Changes to a nanobody modeled against an Acinetobacter phage tail assembly protein

The target was a phage tail assembly protein from Acinetobacter, possibly a single domain of it: MNAKTKEISLTQGFTRGELKITTITLQRPNTGHCRGLNLKDVLSFEINALAVLLPRITQPSMTSQDVYELELMDTLKIAEAITGFLENTESSPSV

The starting nanobody, numbered sequentially along its chain: QVQLQESGGGLVQSGGSLRLSCAASRNTENMPFSGWYRQAPGNQRELVASILKNGISGYVDSVKGRFTISRDIAENTVYLQMNSLNPEDTAVYYCKGVLLEDLRLFSYWGKGTQVTVSS

Predicted structure:
């Protein structure tokens, strides 16, 4: 029973107009969100892959520039959340 | 299957230092995310520090400047150097490793090691 969204509290966050956004909702990625991406790069948190993926799965929606300008801990918080969506359980059966 | 074993916890006076180690039972060459978490009684387990395979690391504000996460790939070990400890750092510390194998992510947790900081 995996959650479909996760709220993340960012330390520095990003700016939208004059607002500083420090809370985002991250949507569980699906194959459509990953279109045009190399899955190994997504699962390894390669920054250029995240700059494409995060605009598709964040609310408020980030831009690629927002992703490239994230404070490092905010990037790691997002990577942790993505791991939580996509990880297999230790005892997951093979099909 | 990977087993993670923490060590290096214990009792230390305020202002002291400890170095936690998290040894993996097998090669973790491709481990995109590793992290240290802590849980004080009555609280949820919370991220303290994490490190990506490419060496990018980050820390929660309460430990920034005092704690350092690092990894030794050859020894399959992740470390947390904790300096200038204070009683608020008292918790059970858990290691998490995320392994990428065959385009799948597998998360593993250690059993935890107690850190107690006396005033």
């Amino acid at each position: 029973m995996n959650a479909k969204t996760k709220e993340i509290s960012l330390t520095q966050g990003f700016t939208r107009g004059e607002l500083k956004i420090t809370t985002i909702t991250l949507q569980r990625p699906n194959t459509g969100h990953c279109r045009g991406l190399n899955l190994k790069d997504v699962l390894s948190f390669e920054i250029n892959a995240l700059a494409v993926l995060l605009p598709r799965i964040t609310q408020p929606s980030m831009t690629s520039q927002d992703v490239y300008e994230l404070e490092l801990m905010d990037t790691l918080k997002i990577a942790e959340a993505i791991t939580g969506f996509l990880e297999n359980t230790e005892s997951s059966p093979s099909v | 299957q990977v087993q993670l074993q923490e060590s290096g916890g214990g009792l230390v006076q305020s202002g002291g230092s400890l170095r936690l180690s998290c040894a993996a039972s097998r090669n973790t060459e491709n481990m995109p995310f590793s992290g240290w978490y802590r849980q004080a009684p009555g609280n949820q387990r919370e991220l303290v520090a994490s490190i990506l395979k490419n060496g990018i690391s980050g820390y929660v504000d309460s430990v920034k400047g005092r704690f350092t996460i690092s990894r030794d790939i050859a020894e399959n070990t992740v470390y947390l150097q904790m300096n200038s400890l204070n009683p608020e750092d008292t918790a059970v510390y858990y290691c998490k490793g995320v392994l990428l194998e065959d385009l799948r992510l597998f998360s593993y947790w250690g059993k935890g090691t107690q850190v107690t900081v006396s005033s």

All structures and binding outcomes here were computed from models of the complex, and none was measured.

The first candidate was R104V+S107T, both in the binder's CDR3. R104 had rested against target N88, and S107 had hydrogen-bonded to target E87. Next to the starting design, the variant was predicted to bind about equally well, and it was not kept. V104 only grazed N88, while T107 preserved the bond to E87, as suited another small hydroxyl side chain. Binder K96 gained a salt bridge to target E80, but binder L105 lost a backbone hydrogen bond to N88.

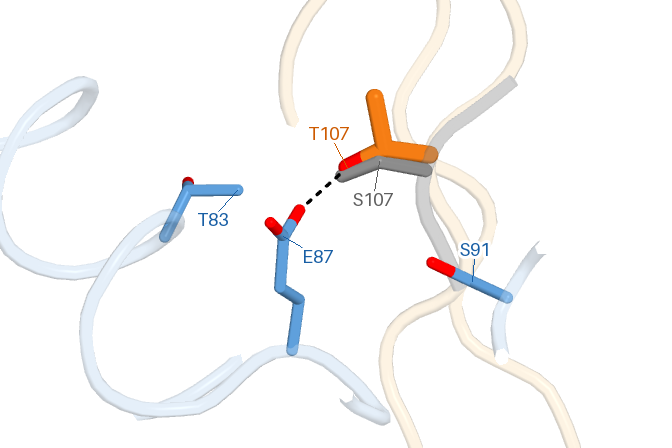
S107T beside target T83, E87 and S91, with the old side chain in gray, the new one in orange and target residues in blue. Throughout, dashed lines are the polar contacts of just the one model drawn; the text counts only contacts that most of the models share.

L52T changed a CDR2 leucine that had lain against target F45 and L76. Predicted binding trailed that of the running best. T52 lost F45 and hardly reached L76, so the shorter, more polar side chain probably left this hydrophobic patch poorly covered.

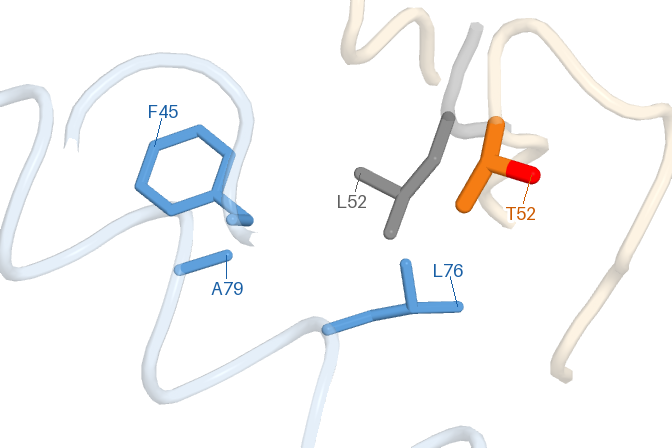
L52T with target F45, L76 and A79.

Y59F removed the hydroxyl from a CDR2 tyrosine that had only brushed target M73. For binding, the change was computed to be neutral, and it was set aside. F59 touched M73 just as lightly, suggesting that the hydroxyl had contributed little.

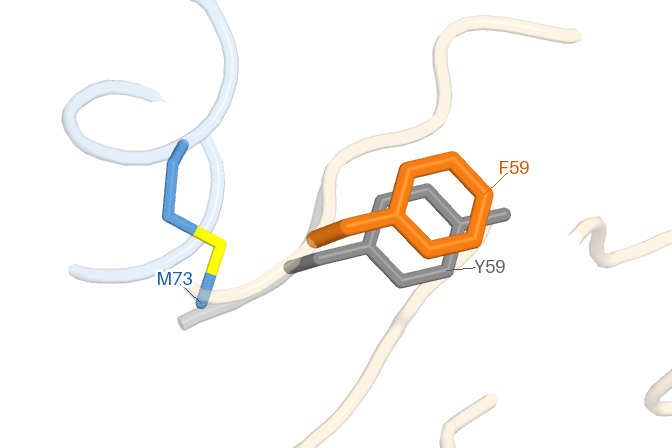
Y59F near target M73.

Next came P32V, at a CDR1 proline that had sat against target S44 and F45. It improved modeled binding and became the running best. V32 kept both contacts, and binder I56 gained one with target I47. Valine may have let the loop settle more comfortably than proline's rigid ring did, while still offering a small nonpolar surface.

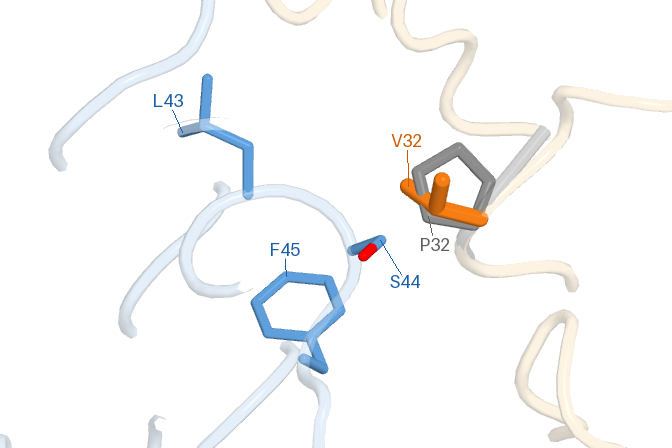
P32V with target L43, S44 and F45.

L100Y replaced a CDR3 leucine that had contacted L43 in a target helix. Predicted binding went down sharply. Y100 reached both L43 and K40, but binder L103 lost K40 and binder I56 lost I47. The large ring appeared to displace useful contacts as it made its own.

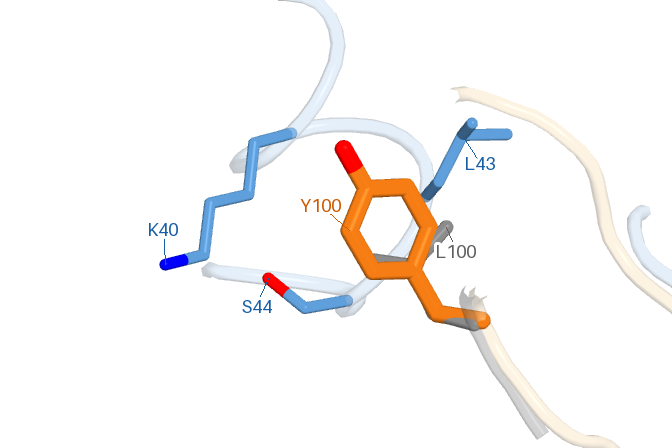
L100Y with target K40, L43 and S44.

The next candidate was Y59K+L105M. Y59 had skimmed target M73, while L105 in CDR3 had lain against target L43, T83 and E87 and shared a backbone hydrogen bond with N88. Expected binding was on par with the running best, which stayed in place. K59 remained peripheral. M105 touched L43, F45, T83 and L86 and kept the backbone pairing, so a flexible hydrophobic chain seemed an acceptable substitute for leucine.

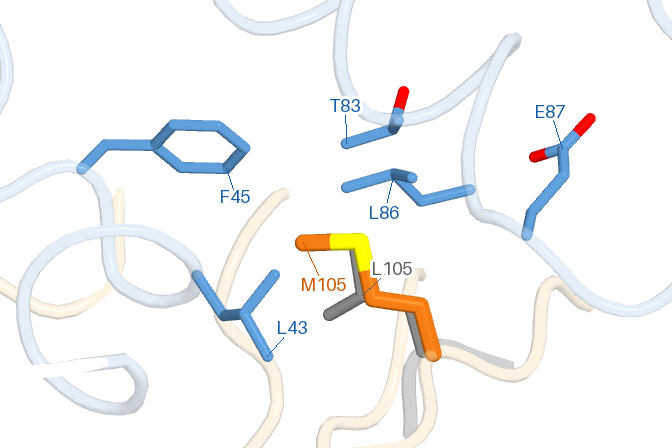
L105M among target L43, F45, T83, L86 and E87.

K96L altered a lysine at the base of CDR3 that had made only slight contact with target T83 and E87. Compared with the running best, the variant was predicted to bind far worse. L96 had no stable contact with the target. Losing such light contacts hardly explained the result, but lysine's positive charge may have complemented the nearby target acids E80 and E87.

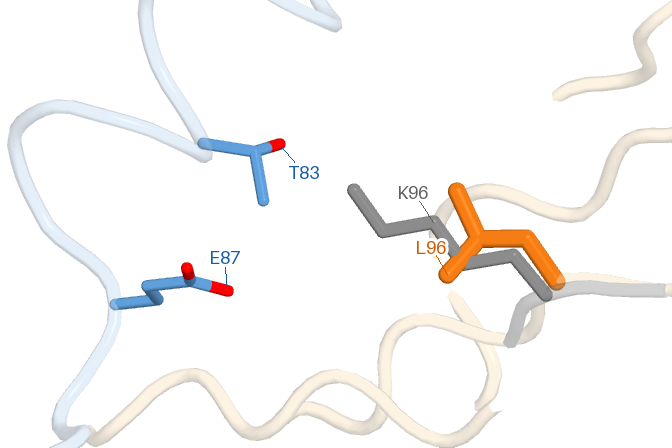
K96L near target T83 and E87.

L105P changed the leucine that had contacted target L43, T83 and E87 and paired its backbone with N88. Computed binding fell far behind that of the running best. P105 touched L43 and L86, but the hydrogen bond to N88 was gone. Proline has no backbone NH to donate and restricts the chain's shape, which probably explained why it fared so differently from methionine.

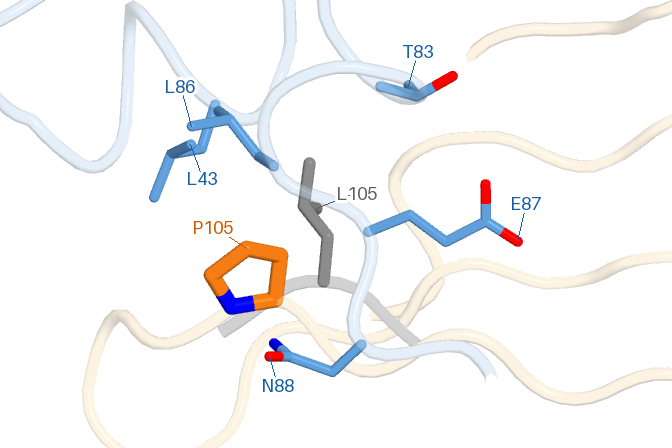
L105P with target L43, T83, L86, E87 and N88.

V98I+S107T combined two CDR3 changes, where V98 had rested on target T83 and S107 had hydrogen-bonded to target E87. The pair was strongly detrimental to predicted binding. I98 still touched T83, and T107 kept its bond and added a backbone bond to target S91, although binder K64 lost a salt bridge to target E71. These contacts did not readily explain so large a drop. The earlier tolerance of S107T cast suspicion on crowding by I98, but neither change was tested alone.

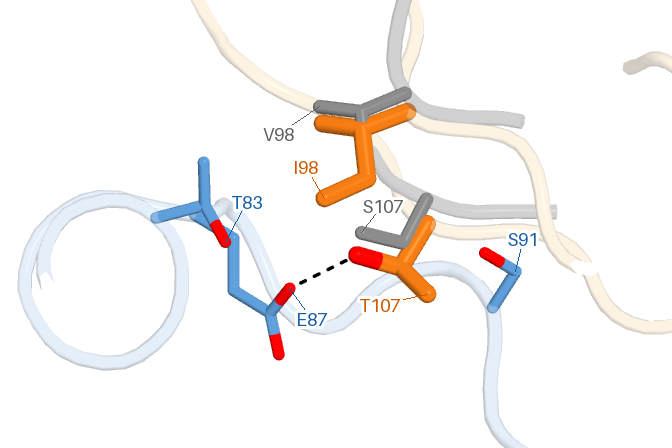
V98I and S107T with target T83, E87 and S91.

In G58Y+L103F, the CDR2 glycine had lain just within reach of target M73 and L76, and the CDR3 leucine had leaned on target K40. This candidate greatly worsened modeled binding. The binder could not be placed reliably on the target, so no new contacts could be assigned. Either aromatic ring might have been too bulky for its site.

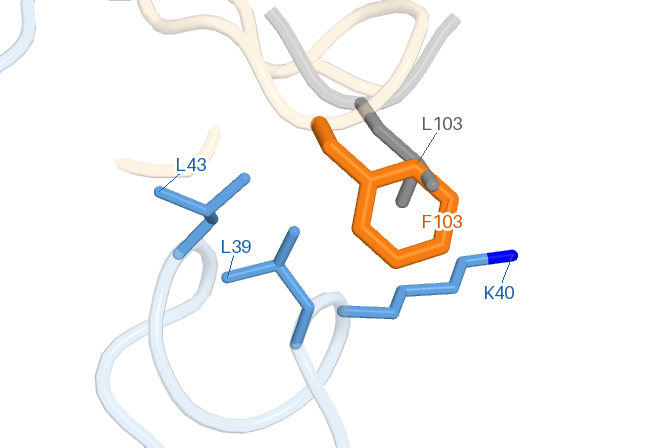
L103F near target L39, K40 and L43, with the variant overlaid on the earlier design's pose.

S50I+R104L changed a CDR2 serine that had scarcely met target L76 and a CDR3 arginine that had grazed target L43 and N88. Predicted binding went up, and both changes were carried forward. I50 settled against L76, plausibly extending the hydrophobic contact around binder L52, while L104 only brushed N88. Binder S107 gained backbone hydrogen bonds with target N88 and E90, and binder Y108 reached E90, though the K64 salt bridge to E71 was lost. The gain could not be assigned to either change alone.

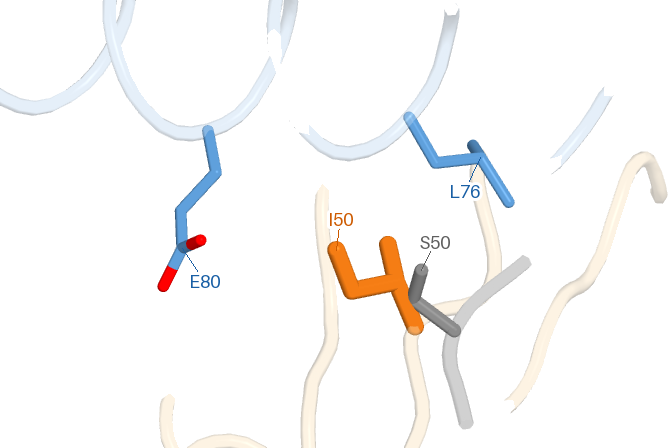
S50I with target L76 and E80.

F33W enlarged a CDR1 ring that had lain against target E80. Its computed binding was level with the running best, and it was not adopted. W33 contacted F45, E80 and T83 and hydrogen-bonded to T83. However, binder L52 lost F45 and binder I56 lost L76, so the gains and losses may have canceled.

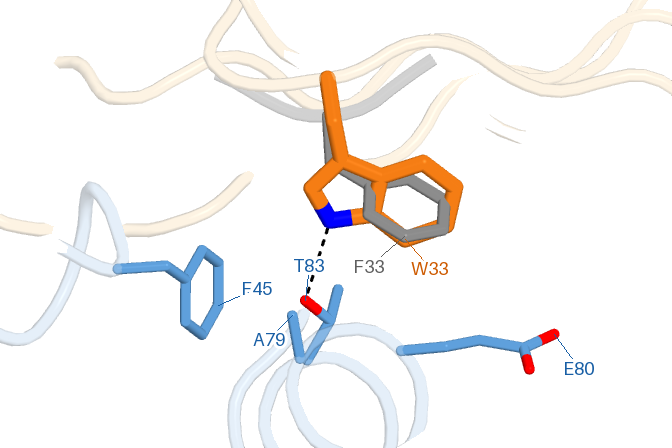
F33W with target F45, A79, E80 and T83.

Y59S shortened the tyrosine at the edge of target M73. The variant was predicted to bind better and became the running best. S59 still made only a faint contact with M73, and binder framework residue L47 lost its own contact with that methionine. The contacts did not explain the improvement. Since phenylalanine, and lysine in a paired change, had made little difference here, small size may have mattered.

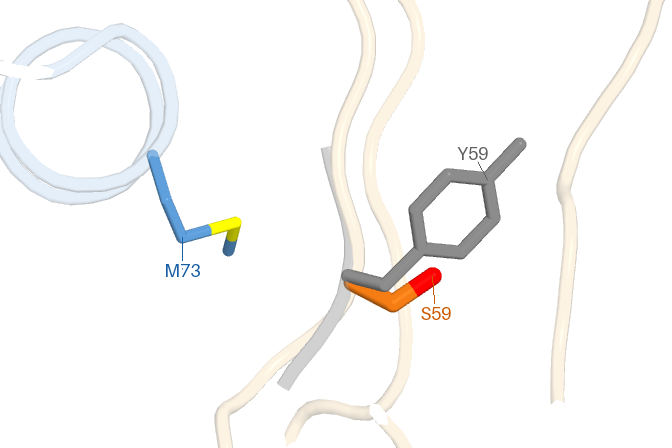
Y59S near target M73.

S107E replaced the serine that now lay against target E87 and paired its backbone with N88. Modeled binding fell short of the running best. E107 put a negative charge close to E87, and the pairing with N88 disappeared. Binder K96 also lost the salt bridge it had by then formed with E87. Repulsion between the two glutamates was a likely cause, perhaps compounded by the longer side chain.

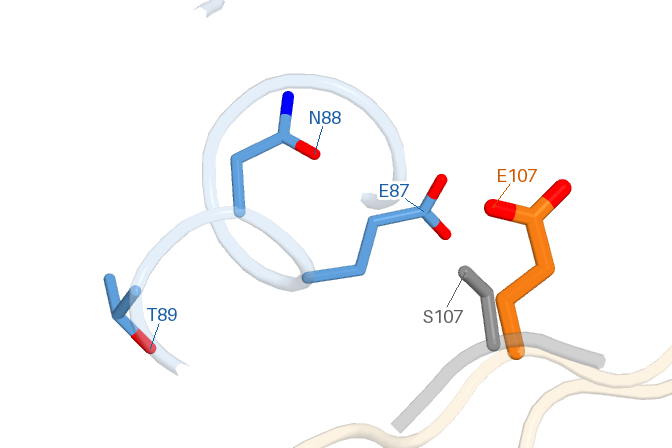
S107E with target E87, N88 and T89.

S107Y put an aromatic ring in place of the same serine beside target E87 and N88. The change was computed to be highly detrimental. Y107 contacted T83 and E87 and hydrogen-bonded to the E87 backbone, but both it and binder L105 lost their backbone bonds to N88, and binder V98 lost T83. The ring probably pried CDR3 away from the target loop.

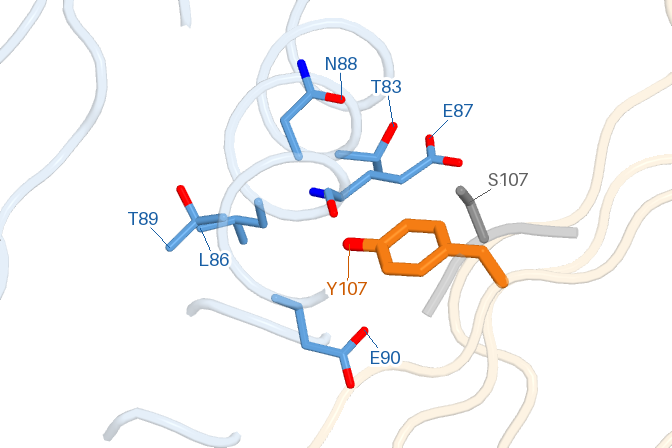
S107Y with target T83, L86, E87, N88, T89 and E90.

L100W+S107Q enlarged both the leucine on target L43 and the serine beside target E87 and N88. Together they weakened predicted binding greatly. W100 kept L43, but binder L103 lost K40 and binder I56 lost I47, just as with L100Y. Q107 only grazed T83 and N88 and no longer paired with the target backbone. Excess bulk at either position, or both, could have been responsible.

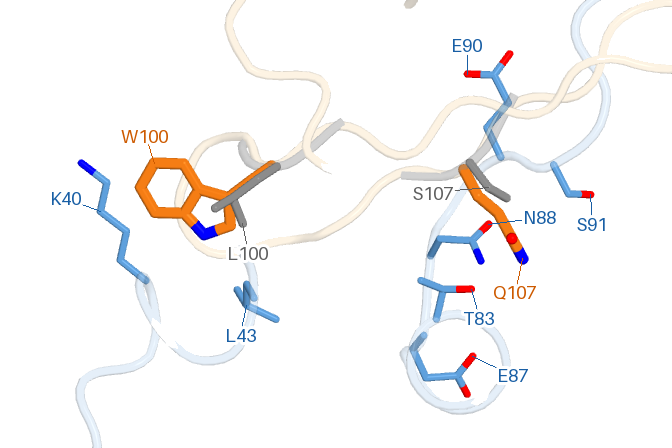
L100W and S107Q with target K40, L43, T83, E87, N88, E90 and S91.

F33R+G58V changed the phenylalanine on target E80 and the glycine near target M73 and L76. Expected binding went down steeply. R33 formed a salt bridge with E80, hydrogen-bonded to T83 and touched F45, while V58 met L72 and M73. Yet binder Y37 and L47 no longer packed against E80, and binder V32 lost S44. The new contacts may have come at the cost of the overall fit, though the two changes were not separated.

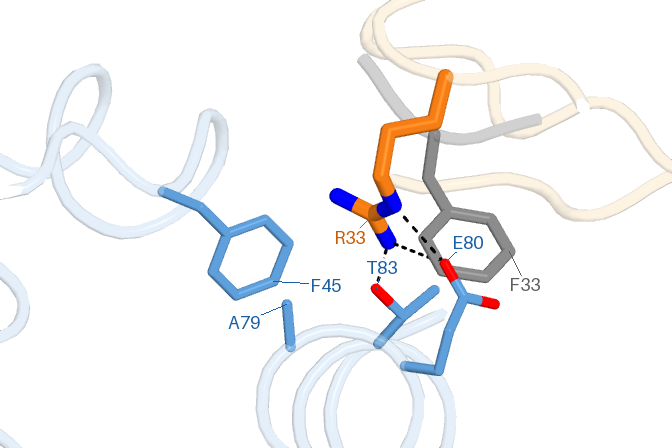
F33R with target F45, A79, E80 and T83.

The best design overall carried P32V+S50I+Y59S+R104L. It was predicted to bind far better than the start, with a confidently modeled interface.

Its sequence was: QVQLQESGGGLVQSGGSLRLSCAASRNTENMVFSGWYRQAPGNQRELVAIILKNGISGSVDSVKGRFTISRDIAENTVYLQMNSLNPEDTAVYYCKGVLLEDLLLFSYWGKGTQVTVSS

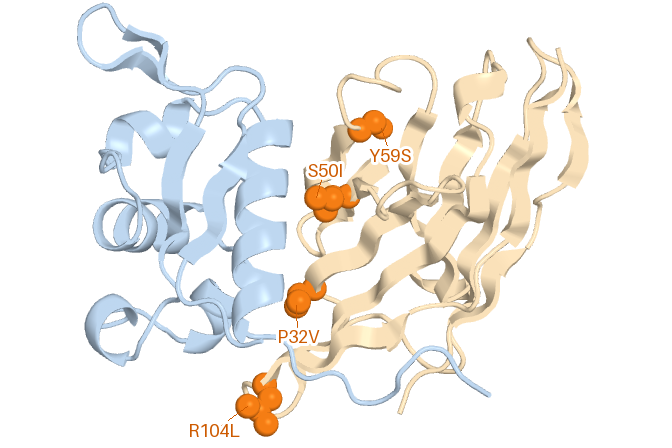
The final complex, with the target in pale blue, the binder in pale orange and the side chains that differ from the start as orange spheres.

Overall, the predictions favored medium-sized aliphatic side chains over the target's hydrophobic surface. Binder I50, L52 and I56 together covered target F45, I47, L72, L76 and A79, while binder L100, L103 and L105 covered target K40, L43 and L86. Valine suited binder positions 32 and 98, against target S44 and T83. At target E80, the favored arrangement was an aromatic residue at binder position 33 and a hydrogen bond from binder Y37.

Along the target loop from E87 to E90, the models favored a positive charge at binder K96 and backbone hydrogen bonds from binder positions 105 and 107 to N88, with F106 and Y108 lying alongside. That called for a residue with a backbone NH at 105 and a small, uncharged one at 107. Serine was preferred at the peripheral position 59.

The predictions argued against threonine at binder position 52, leucine at 96, large rings at 100, proline at 105, and acidic or bulky residues at 107. Enlarging G58 or V98 was also suspect, although this was tried only in pairs. Added contacts often brought no predicted benefit when existing ones were lost.